The target was an ASCH domain-containing protein from a Chloroflexota bacterium, or possibly one domain of it. The binding site spanned a helix, the loop after it, and a neighboring stretch of strands and loops.

Target sequence: MTSVTEGSMEKLVLAITAEHADALLDGTRAADHRTSPPAHLPAKAYLAVVGTGTVVGECVLGERSGRTKAGWTLPVTKARRYKRPRPVADFGLQKIPRSFRYV

Starting design, an antibody Fv: VH: QVQLQQSGAELVKPGASVKLSCTPSGFTDDNYTIQWVKQRPEQGLEWIGRIFFSDGSTKYDPKFQGKATITADTSSNTAYLQLSSLTSEDTAVYYCASMGRDPDEIKLYVYWGQGTTVTVSS VL: DIEMTQSPSSLGVSVGEKVTMSCKSSQNLSDFNPDFNPLAWYQQKPGQSPKLLIYWGSRRSSGVPDRFTGTGSGTDFTLTISSVKAEDLAVYYCQQSYTTVRTFGAGTKLELK

Co-folded model of the target and the binder:
Amino acid sequence: MTSVTEGSMEKLVLAITAEHADALLDGTRAADHRTSPPAHLPAKAYLAVVGTGTVVGECVLGERSGRTKAGWTLPVTKARRYKRPRPVADFGLQKIPRSFRYV
Amino acid sequence: QVQLQQSGAELVKPGASVKLSCTPSGFTDDNYTIQWVKQRPEQGLEWIGRIFFSDGSTKYDPKFQGKATITADTSSNTAYLQLSSLTSEDTAVYYCASMGRDPDEIKLYVYWGQGTTVTVSS
Amino acid sequence: DIEMTQSPSSLGVSVGEKVTMSCKSSQNLSDFNPDFNPLAWYQQKPGQSPKLLIYWGSRRSSGVPDRFTGTGSGTDFTLTISSVKAEDLAVYYCQQSYTTVRTFGAGTKLELK
């Protein structure tokens, strides 16, 4: 009888550049773009900055909303920057994935 | 009601430093940036840099490296712009502006402070 | 840095006229969905702080009348005011946020004839 829609969302670690993470987190860019998007959307995404081994924040990736030369458009909501970066190991991974990985 | 309150006008001598403040109120969290913008008399807007309130991370336009230092005090929820080695070129109005996302909708909020006039005169 | 070129620098109009103004970037800004171009338009009335009109290329900020329309992509962006009102007299600035270091155009001043 209980519906668990919120909070039962799939979770993934999303590989991202520092500049792109900043743009998503401050709102200057509305969406993430990927040529090969995650199969199960919407999903909670942990923003793992390439080259740092750390996750700097989180957001929700929405269903594909369109396609551009940069790939599929994944709208971003609920973006939140952490007060301190967290090591990617806290999310069950030894290293930042090439694009993303469900966790 | 979101507001950005800036500190009062400054009259300073060349070579001095000044520290301007910007205090947001009415926000529900610290998940936004404070941007700083310079406007010389009768001229356009120049972006100086921004700071994330959540972790203090900054970025600057290279033209302001060494001139401007942006900081935040999380205990008072106040951002600061410090300008060093002042010259007549630093005479301007300095604005702070907040930028943050709506938590639920794909939409952006931007709010501006009233501006602080800095006058550098010998 | 990305250079933003606005034209004209000033424009004289009568109330009720349609106005267009141009903002051109030195680099292509449209690697994204057209609804999310990293370009904003700000209005600054005399003696006032700037006010956001348009963000992500075409989205109106809350409370902005629908006579203001942002269009364009790539390197060419346009702000259109479909029927100018007296309260629209201001300087209009575009700003790119494609890179972390943002840049403003020099502005277009809208004046009554």
């Amino acid at each position: 009888m209980t519906s668990v829609t919120e909070g039962s969302m799939e979770k993934l670690v999303l590989a991202i550049t520092a500049e792109h993470a900043d743009a998503l987190l401050d709102g200057t860019r509305a969406a993430d773009h990927r040529t090969s998007p995650p199969a199960h959307l919407p999903a909670k995404a942990y923003l793992a900055v390439v080259g740092t081994g750390t996750v700097v924040g989180e957001c929700v990736l929405g269903e594909r909303s369109g396609r551009t030369k940069a790939g599929w458009t994944l709208p971003v909501t609920k973006a939140r920057r952490y007060k301190r970066p967290r090591p990617v190991a806290d999310f069950g991974l030894q290293k930042i994935p090439r694009s993303f990985r469900y966790v | 009601q979101v507001q950005l309150q800036q500190s009062g006008a400054e009259l300073v001598k060349p070579g001095a430093s000044v520290k301007l403040s910007c205090t947001p109120s009415g926000f529900t969290d610290d998940n936004y940036t404070i941007q700083w913008v310079k406007q010389r008399p009768e001229q356009g807007l120049e972006w100086i840099g921004r700071i994330f309130f959540s972790d203090g991370s900054t970025k600057y336009d290279p033209k302001f490296q060494g001139k401007a230092t942006i900081t935040a005090d999380t205990s008072s929820n106040t951002a600061y712009l410090q300008l060093s080695s002042l010259t007549s070129e630093d005479t301007a109005v300095y604005y702070c502006a907040s930028m943050g996302r709506d938590p639920d909708e794909i939409k952006l909020y931007v709010y501006w402070g009233q501006g602080t006039t800095v006058t550098v005169s010998s | 840095d990305i250079e933003m070129t606005q034209s004209p620098s000033s424009l004289g109009v009568s109330v009720g006229e349609k106005v267009t103004m141009s903002c051109k970037s030195s680099q292509n800004l449209s690697d994204f969905n057209p609804d999310f171009n990293p370009l904003a338009w700000y209005q600054q009335k005399p003696g006032q702080s700037p006010k956001l009109l348009i963000y992500w290329g075409s989205r109106r900020s809350s409370g902005v009348p629908d006579r203001f329309t942002g269009t364009g992509s790539g390197t060419d962006f346009t702000l259109t005011i479909s029927s100018v009102k007296a309260e629209d007299l201001a300087v209009y600035y575009c700003q790119q946020s494609y890179t972390t270091v943002r840049t403003f155009g020099a502005g277009t001043k809208l004046e009554l004839k």

Every structure and outcome here came from prediction, and none was measured. H: and L: mark the antibody's heavy and light chains, each numbered sequentially, and residues without a prefix belong to the target. Each mutant was built on and compared with the best design so far, the working design.

With isoleucine in place of L:Pro34, in CDR-L1, the predicted grip on the target was about as tight as before. Proline had only grazed Thr68, and isoleucine found no lasting contact, so little seemed to be at stake. The working design kept its proline.

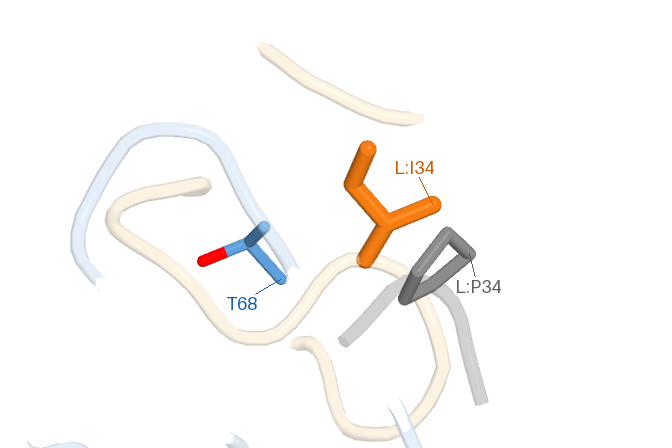
Isoleucine in place of L:Pro34 near Thr68, with the old side chain gray, the new one orange and target residues blue. Throughout, dashed lines are the polar contacts of just the one model drawn; the text follows the consensus of the predictions, so the two can differ.

According to the prediction, leucine in place of L:Phe36 made the binder worse at holding the target. This CDR-L1 ring had rested against Ala30, Ala31 and Thr73, whereas leucine just brushed Ala30. L:Phe32 picked up His20, but H:Met99 lost Thr28. Leucine was probably too small to cover the patch, and phenylalanine stayed.

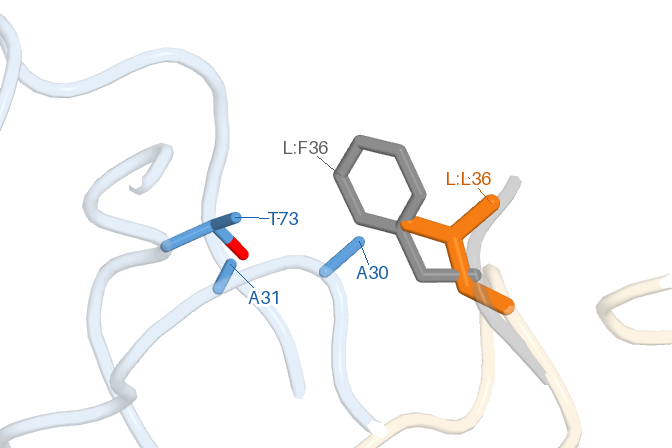
Leucine in place of L:Phe36, with Ala30, Ala31 and Thr73.

With asparagine in place of H:Thr33, in CDR-H1, the binder was expected to fall far short of the working design. No reliable bound structure emerged, and the mutation was dropped. Threonine's faint contact with Asp26 did not explain so large an effect.

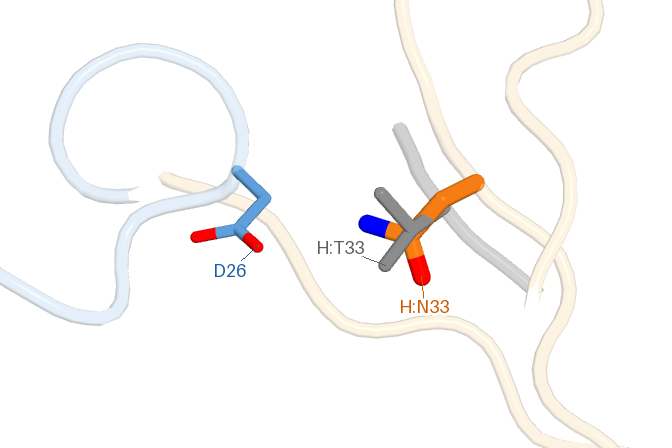
Asparagine in place of H:Thr33, near Asp26.

Valine in place of H:Ile106 and arginine in place of H:Leu108 were evaluated together, and badly hurt predicted binding. The original CDR-H3 residues had lain against Pro75 and Gly27, respectively, and the mutant could not be placed with confidence. Shortening one nonpolar side chain or charging the other could have been responsible. Neither was kept.

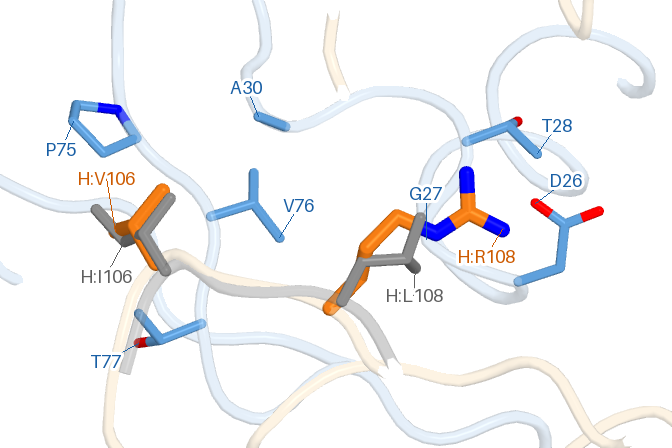
Valine in place of H:Ile106 and arginine in place of H:Leu108, with target residues including Gly27 and Pro75.

The form with leucine in place of H:Phe52 and glutamine in place of L:Tyr98 gripped the target far less tightly in the model. In CDR-H2, phenylalanine had covered Asp22, Leu25, Asp26 and Arg81. In CDR-L3, tyrosine had hydrogen-bonded to Arg29 through its own backbone. With both rings gone, the binding position became uncertain, and the blame could not be divided. Both mutations were discarded.

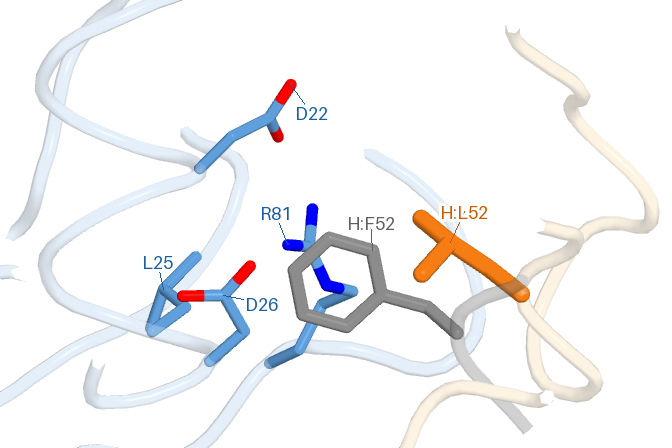
Leucine in place of H:Phe52, with Asp22, Leu25, Asp26 and Arg81.

When it came to histidine in place of L:Trp56, predicted binding got much worse. This CDR-L2 tryptophan had hydrogen-bonded to the backbone of Gly27 and Thr28 while leaning on Ala30. Histidine can also donate a hydrogen bond, but its smaller ring may have lacked the reach to do both jobs. No dependable complex emerged, and tryptophan stayed.

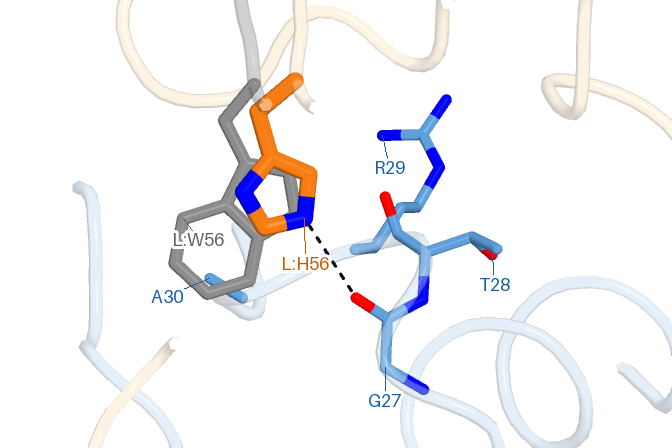
Histidine in place of L:Trp56, beside the loop from Gly27 to Ala30.

With tyrosine in place of H:Ser54, in CDR-H2, the modelled grip was looser than before. Serine had skimmed Arg81, Tyr82 and Lys83. Tyrosine settled against Lys83, and L:Arg102 gained packing on Thr28, but L:Phe32 lost His33. The extra bulk may have shifted the antibody, and it was not retained.

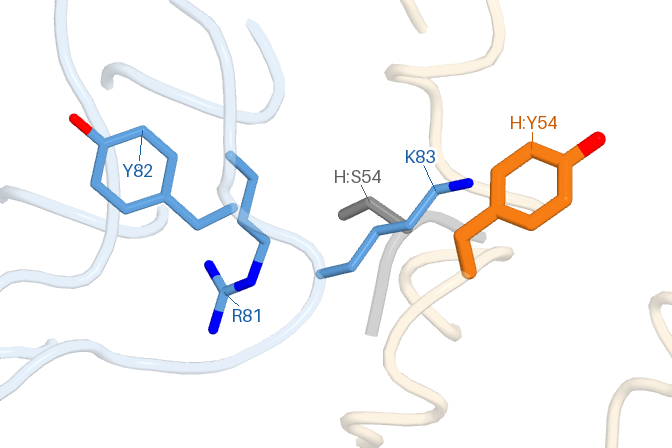
Tyrosine in place of H:Ser54, with Arg81, Tyr82 and Lys83.

According to the prediction, asparagine in place of H:Arg101 with proline in place of L:Ser97 made the binder far worse at holding the target. The CDR-H3 arginine had hydrogen-bonded to the backbone of Leu24, Arg29, Ala30 and Val76, and pressed against Gly27 and Val76. The CDR-L3 serine had rested on Thr28. Asparagine was probably too short to rebuild that network, though proline could also have distorted its loop. The pair yielded no trustworthy structure and was dropped.

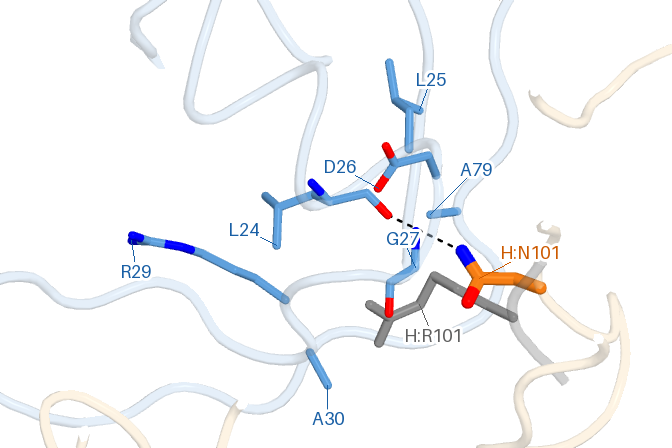
Asparagine in place of H:Arg101, with target residues including Leu24, Gly27, Arg29 and Ala30.

With aspartate in place of H:Leu108, the binder was predicted to trail the working design badly. Leucine's contact with Gly27 gave way to an unresolved binding position. Burying a charge against a glycine, which has no side chain to pair with it, was likely costly. Leucine remained.

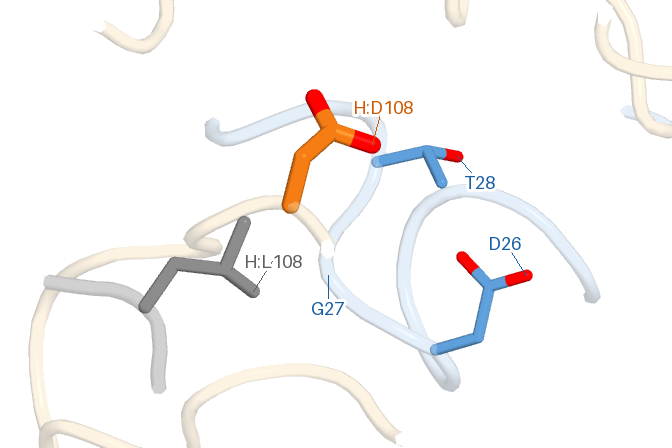
Aspartate in place of H:Leu108, laid onto the earlier design's pose, with Asp26, Gly27 and Thr28.

Aspartate in place of H:Arg101 was evaluated alone and severely hurt computed binding. Arginine donates hydrogen bonds, which suits backbone carbonyl oxygens, whereas a short, negative aspartate would be expected to repel them. The model found no convincing complex, and arginine stayed.

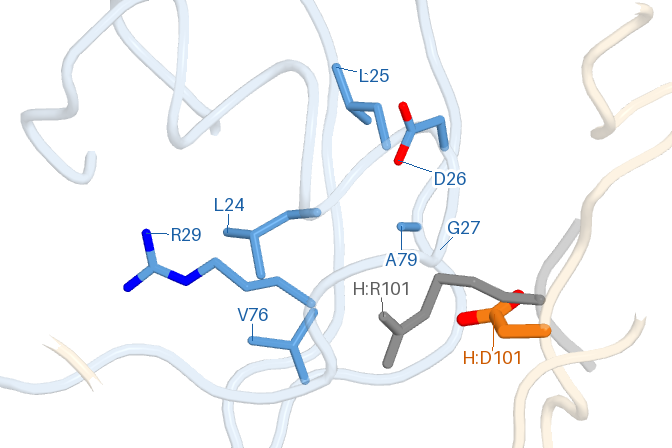
Aspartate in place of H:Arg101, with target residues including Leu24, Gly27, Arg29 and Val76.

The form with tryptophan in place of L:Ser30 was predicted to grip the target more tightly. Serine had made no stable contact from this CDR-L1 position, but the large ring reached Thr68. Elsewhere, L:Asp31 formed a salt bridge with Arg29, L:Asn33 hydrogen-bonded to Thr73, and L:Arg102 packed against Thr28. Tryptophan apparently added contact surface and helped seat its loop. This mutant became the working design.

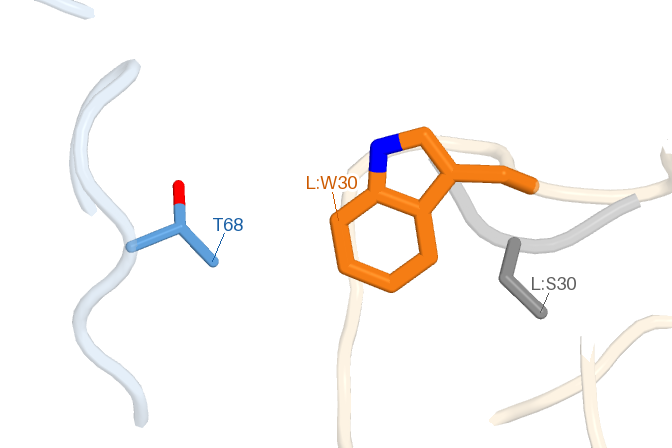
Tryptophan in place of L:Ser30, with Thr68.

As for aspartate in place of L:Asn33, also in CDR-L1, predicted binding got worse. Asparagine had both rested on Thr73 and hydrogen-bonded to it, while aspartate only grazed Gly66, Thr68 and Thr73. Their shapes are similar, so the added charge or the lost amide donor was the likely cause. Asparagine was kept.

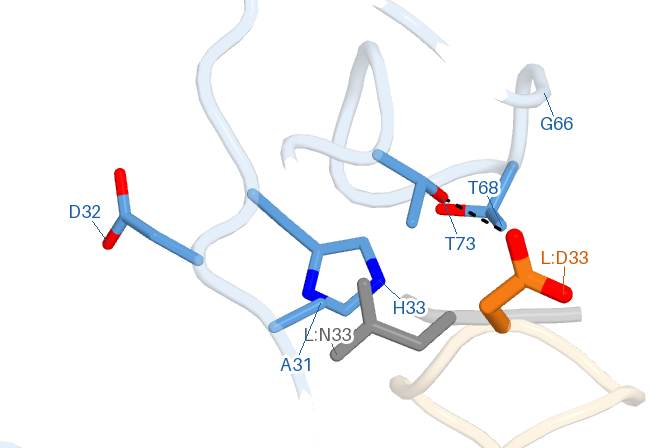
Aspartate in place of L:Asn33, with target residues including Gly66, Thr68 and Thr73.

With tyrosine in place of H:Phe52, the computed grip was far looser than before. Tyrosine hydrogen-bonded to the backbone of Asp22 and Asp26 and still lay against Asp26 and Arg81, but it no longer packed on Asp22 or Leu25. The new bonds seemed a poor trade for a snug nonpolar fit, and the mutation was dropped.

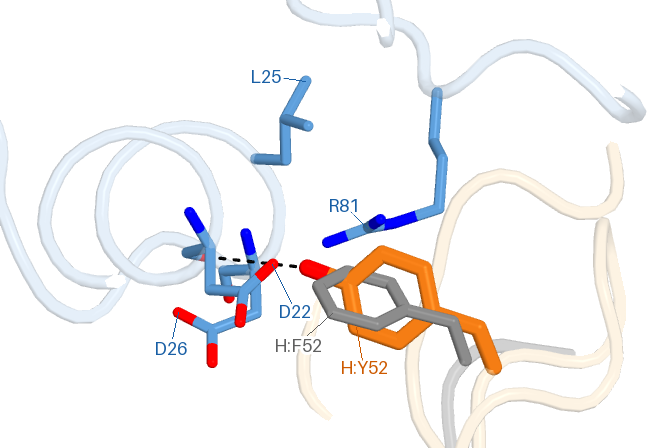
Tyrosine in place of H:Phe52, with Asp22, Leu25, Asp26 and Arg81.

According to the prediction, histidine in place of H:Phe52 made the binder much worse at holding the target. It hydrogen-bonded to Asp22 and Arg81 but kept only the packing on Arg81. H:Asp55 also lost its salt bridge to Arg81, and L:Phe32 its backbone hydrogen bond to His33. Again, polar contacts apparently could not replace the fit of phenylalanine, which stayed.

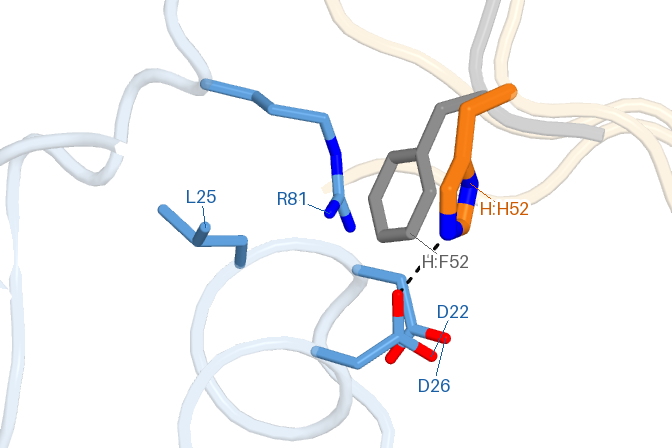
Histidine in place of H:Phe52, with Asp22, Leu25, Asp26 and Arg81.

With leucine in place of L:Arg102, in CDR-L3, the binder was expected to outbind the working design. Arginine had formed a salt bridge with Asp26 and had both bonded to and packed on Thr28, which leucine hardly reached. The bridge from L:Asp31 to Arg29 vanished too. However, H:Thr33 now hydrogen-bonded to Asp26, L:Pro34 met Gly66, and L:Trp56 packed against Gly27. Removing the long, charged side chain may have let the surfaces settle together. Leucine joined the working design.

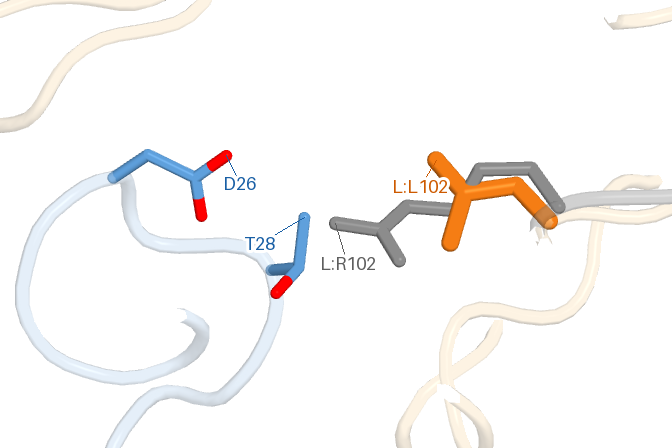
Leucine in place of L:Arg102, with Asp26 and Thr28.

Glutamate in place of H:Asp102 and tyrosine in place of H:Pro103 were evaluated together, and helped predicted binding. At position 102 of CDR-H3, neither acid made a lasting target contact. Tyrosine preserved proline's backbone-to-backbone hydrogen bond with Lys78 and added packing against that lysine. Meanwhile, packing was lost between H:Met99 and Thr28, L:Phe36 and Thr73, and L:Trp56 and Gly27. A ring suits lysine's long hydrocarbon stem, but neither mutation was tested alone, so the credit belonged to the pair. Both were carried forward.

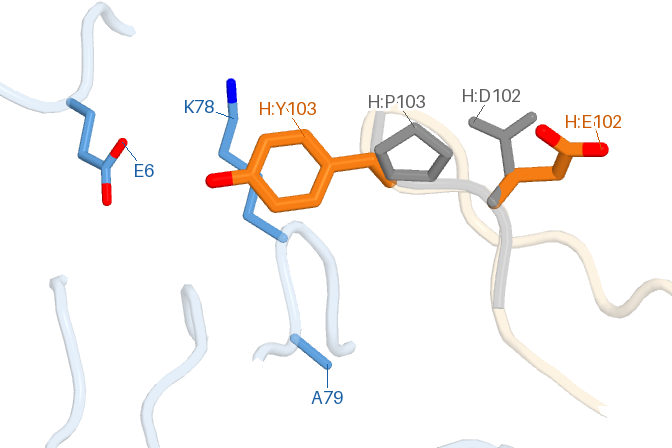
Tyrosine in place of H:Pro103 and glutamate in place of H:Asp102, with Glu6, Lys78 and Ala79.

The form with methionine in place of H:Arg101 and isoleucine in place of H:Leu108 gripped the target less tightly in the model. Both new residues still touched Gly27, but arginine's backbone hydrogen bonds and its packing on Val76 disappeared, as did the bond from H:Thr33 to Asp26. New contacts from H:Asn31 to Ala79, L:Asp31 to Arg29 and L:Phe36 to Thr73 did not compensate. The lost arginine network was a plausible cause, though isoleucine may have contributed. Neither was kept.

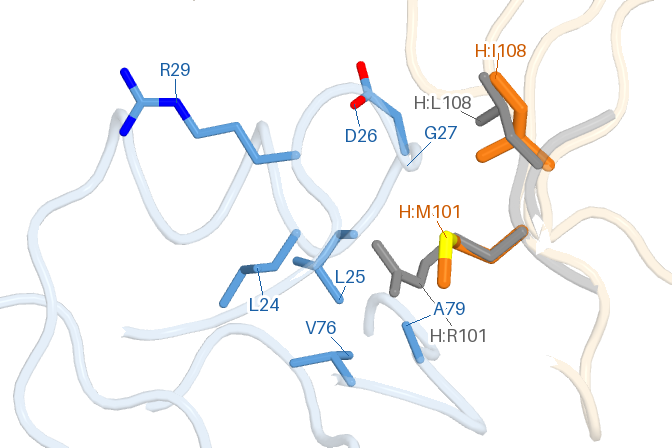
Methionine in place of H:Arg101 and isoleucine in place of H:Leu108, with target residues including Leu24, Gly27, Arg29 and Val76.

The best design overall carried L:Trp30, L:Leu102, H:Glu102 and H:Tyr103. It was predicted to bind far better than the starting design, with a confidently modelled interface.

Final sequence: VH: QVQLQQSGAELVKPGASVKLSCTPSGFTDDNYTIQWVKQRPEQGLEWIGRIFFSDGSTKYDPKFQGKATITADTSSNTAYLQLSSLTSEDTAVYYCASMGREYDEIKLYVYWGQGTTVTVSS VL: DIEMTQSPSSLGVSVGEKVTMSCKSSQNLWDFNPDFNPLAWYQQKPGQSPKLLIYWGSRRSSGVPDRFTGTGSGTDFTLTISSVKAEDLAVYYCQQSYTTVLTFGAGTKLELK

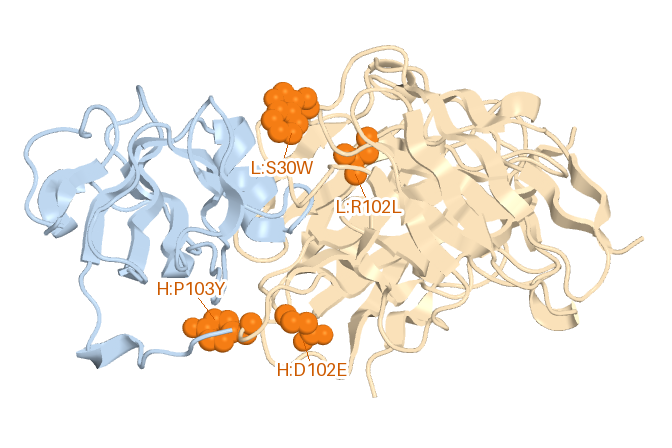
The whole final complex, with the target pale blue, the binder pale orange and the side chains that differ from the start as orange spheres.

Taken together, the predictions favored a binder that gripped the target's backbone around Leu24 to Ala30. That called for arginine's reach and hydrogen-bond donors at H:101, tryptophan at L:56, and nonpolar leucine at H:108 against Gly27. Phenylalanine suited H:52, over Asp22, Leu25, Asp26 and Arg81, and L:36, over Ala30. Threonine at H:33 and neutral asparagine at L:33 served Asp26 and Thr73, respectively. Salt bridges from H:Arg50 to Asp22 and H:Asp55 to Arg81 were present at both start and finish, though these positions were never mutated.

The models also rewarded a large ring at L:30 reaching Thr68, tyrosine at H:103 against Lys78 when paired with glutamate at H:102, and leucine at L:102, even at the cost of a salt bridge. They disfavored acids at H:101, H:108 and L:33, smaller side chains at L:36 and L:56, a bulky ring at H:54, and polar rings at H:52, even ones that made new hydrogen bonds.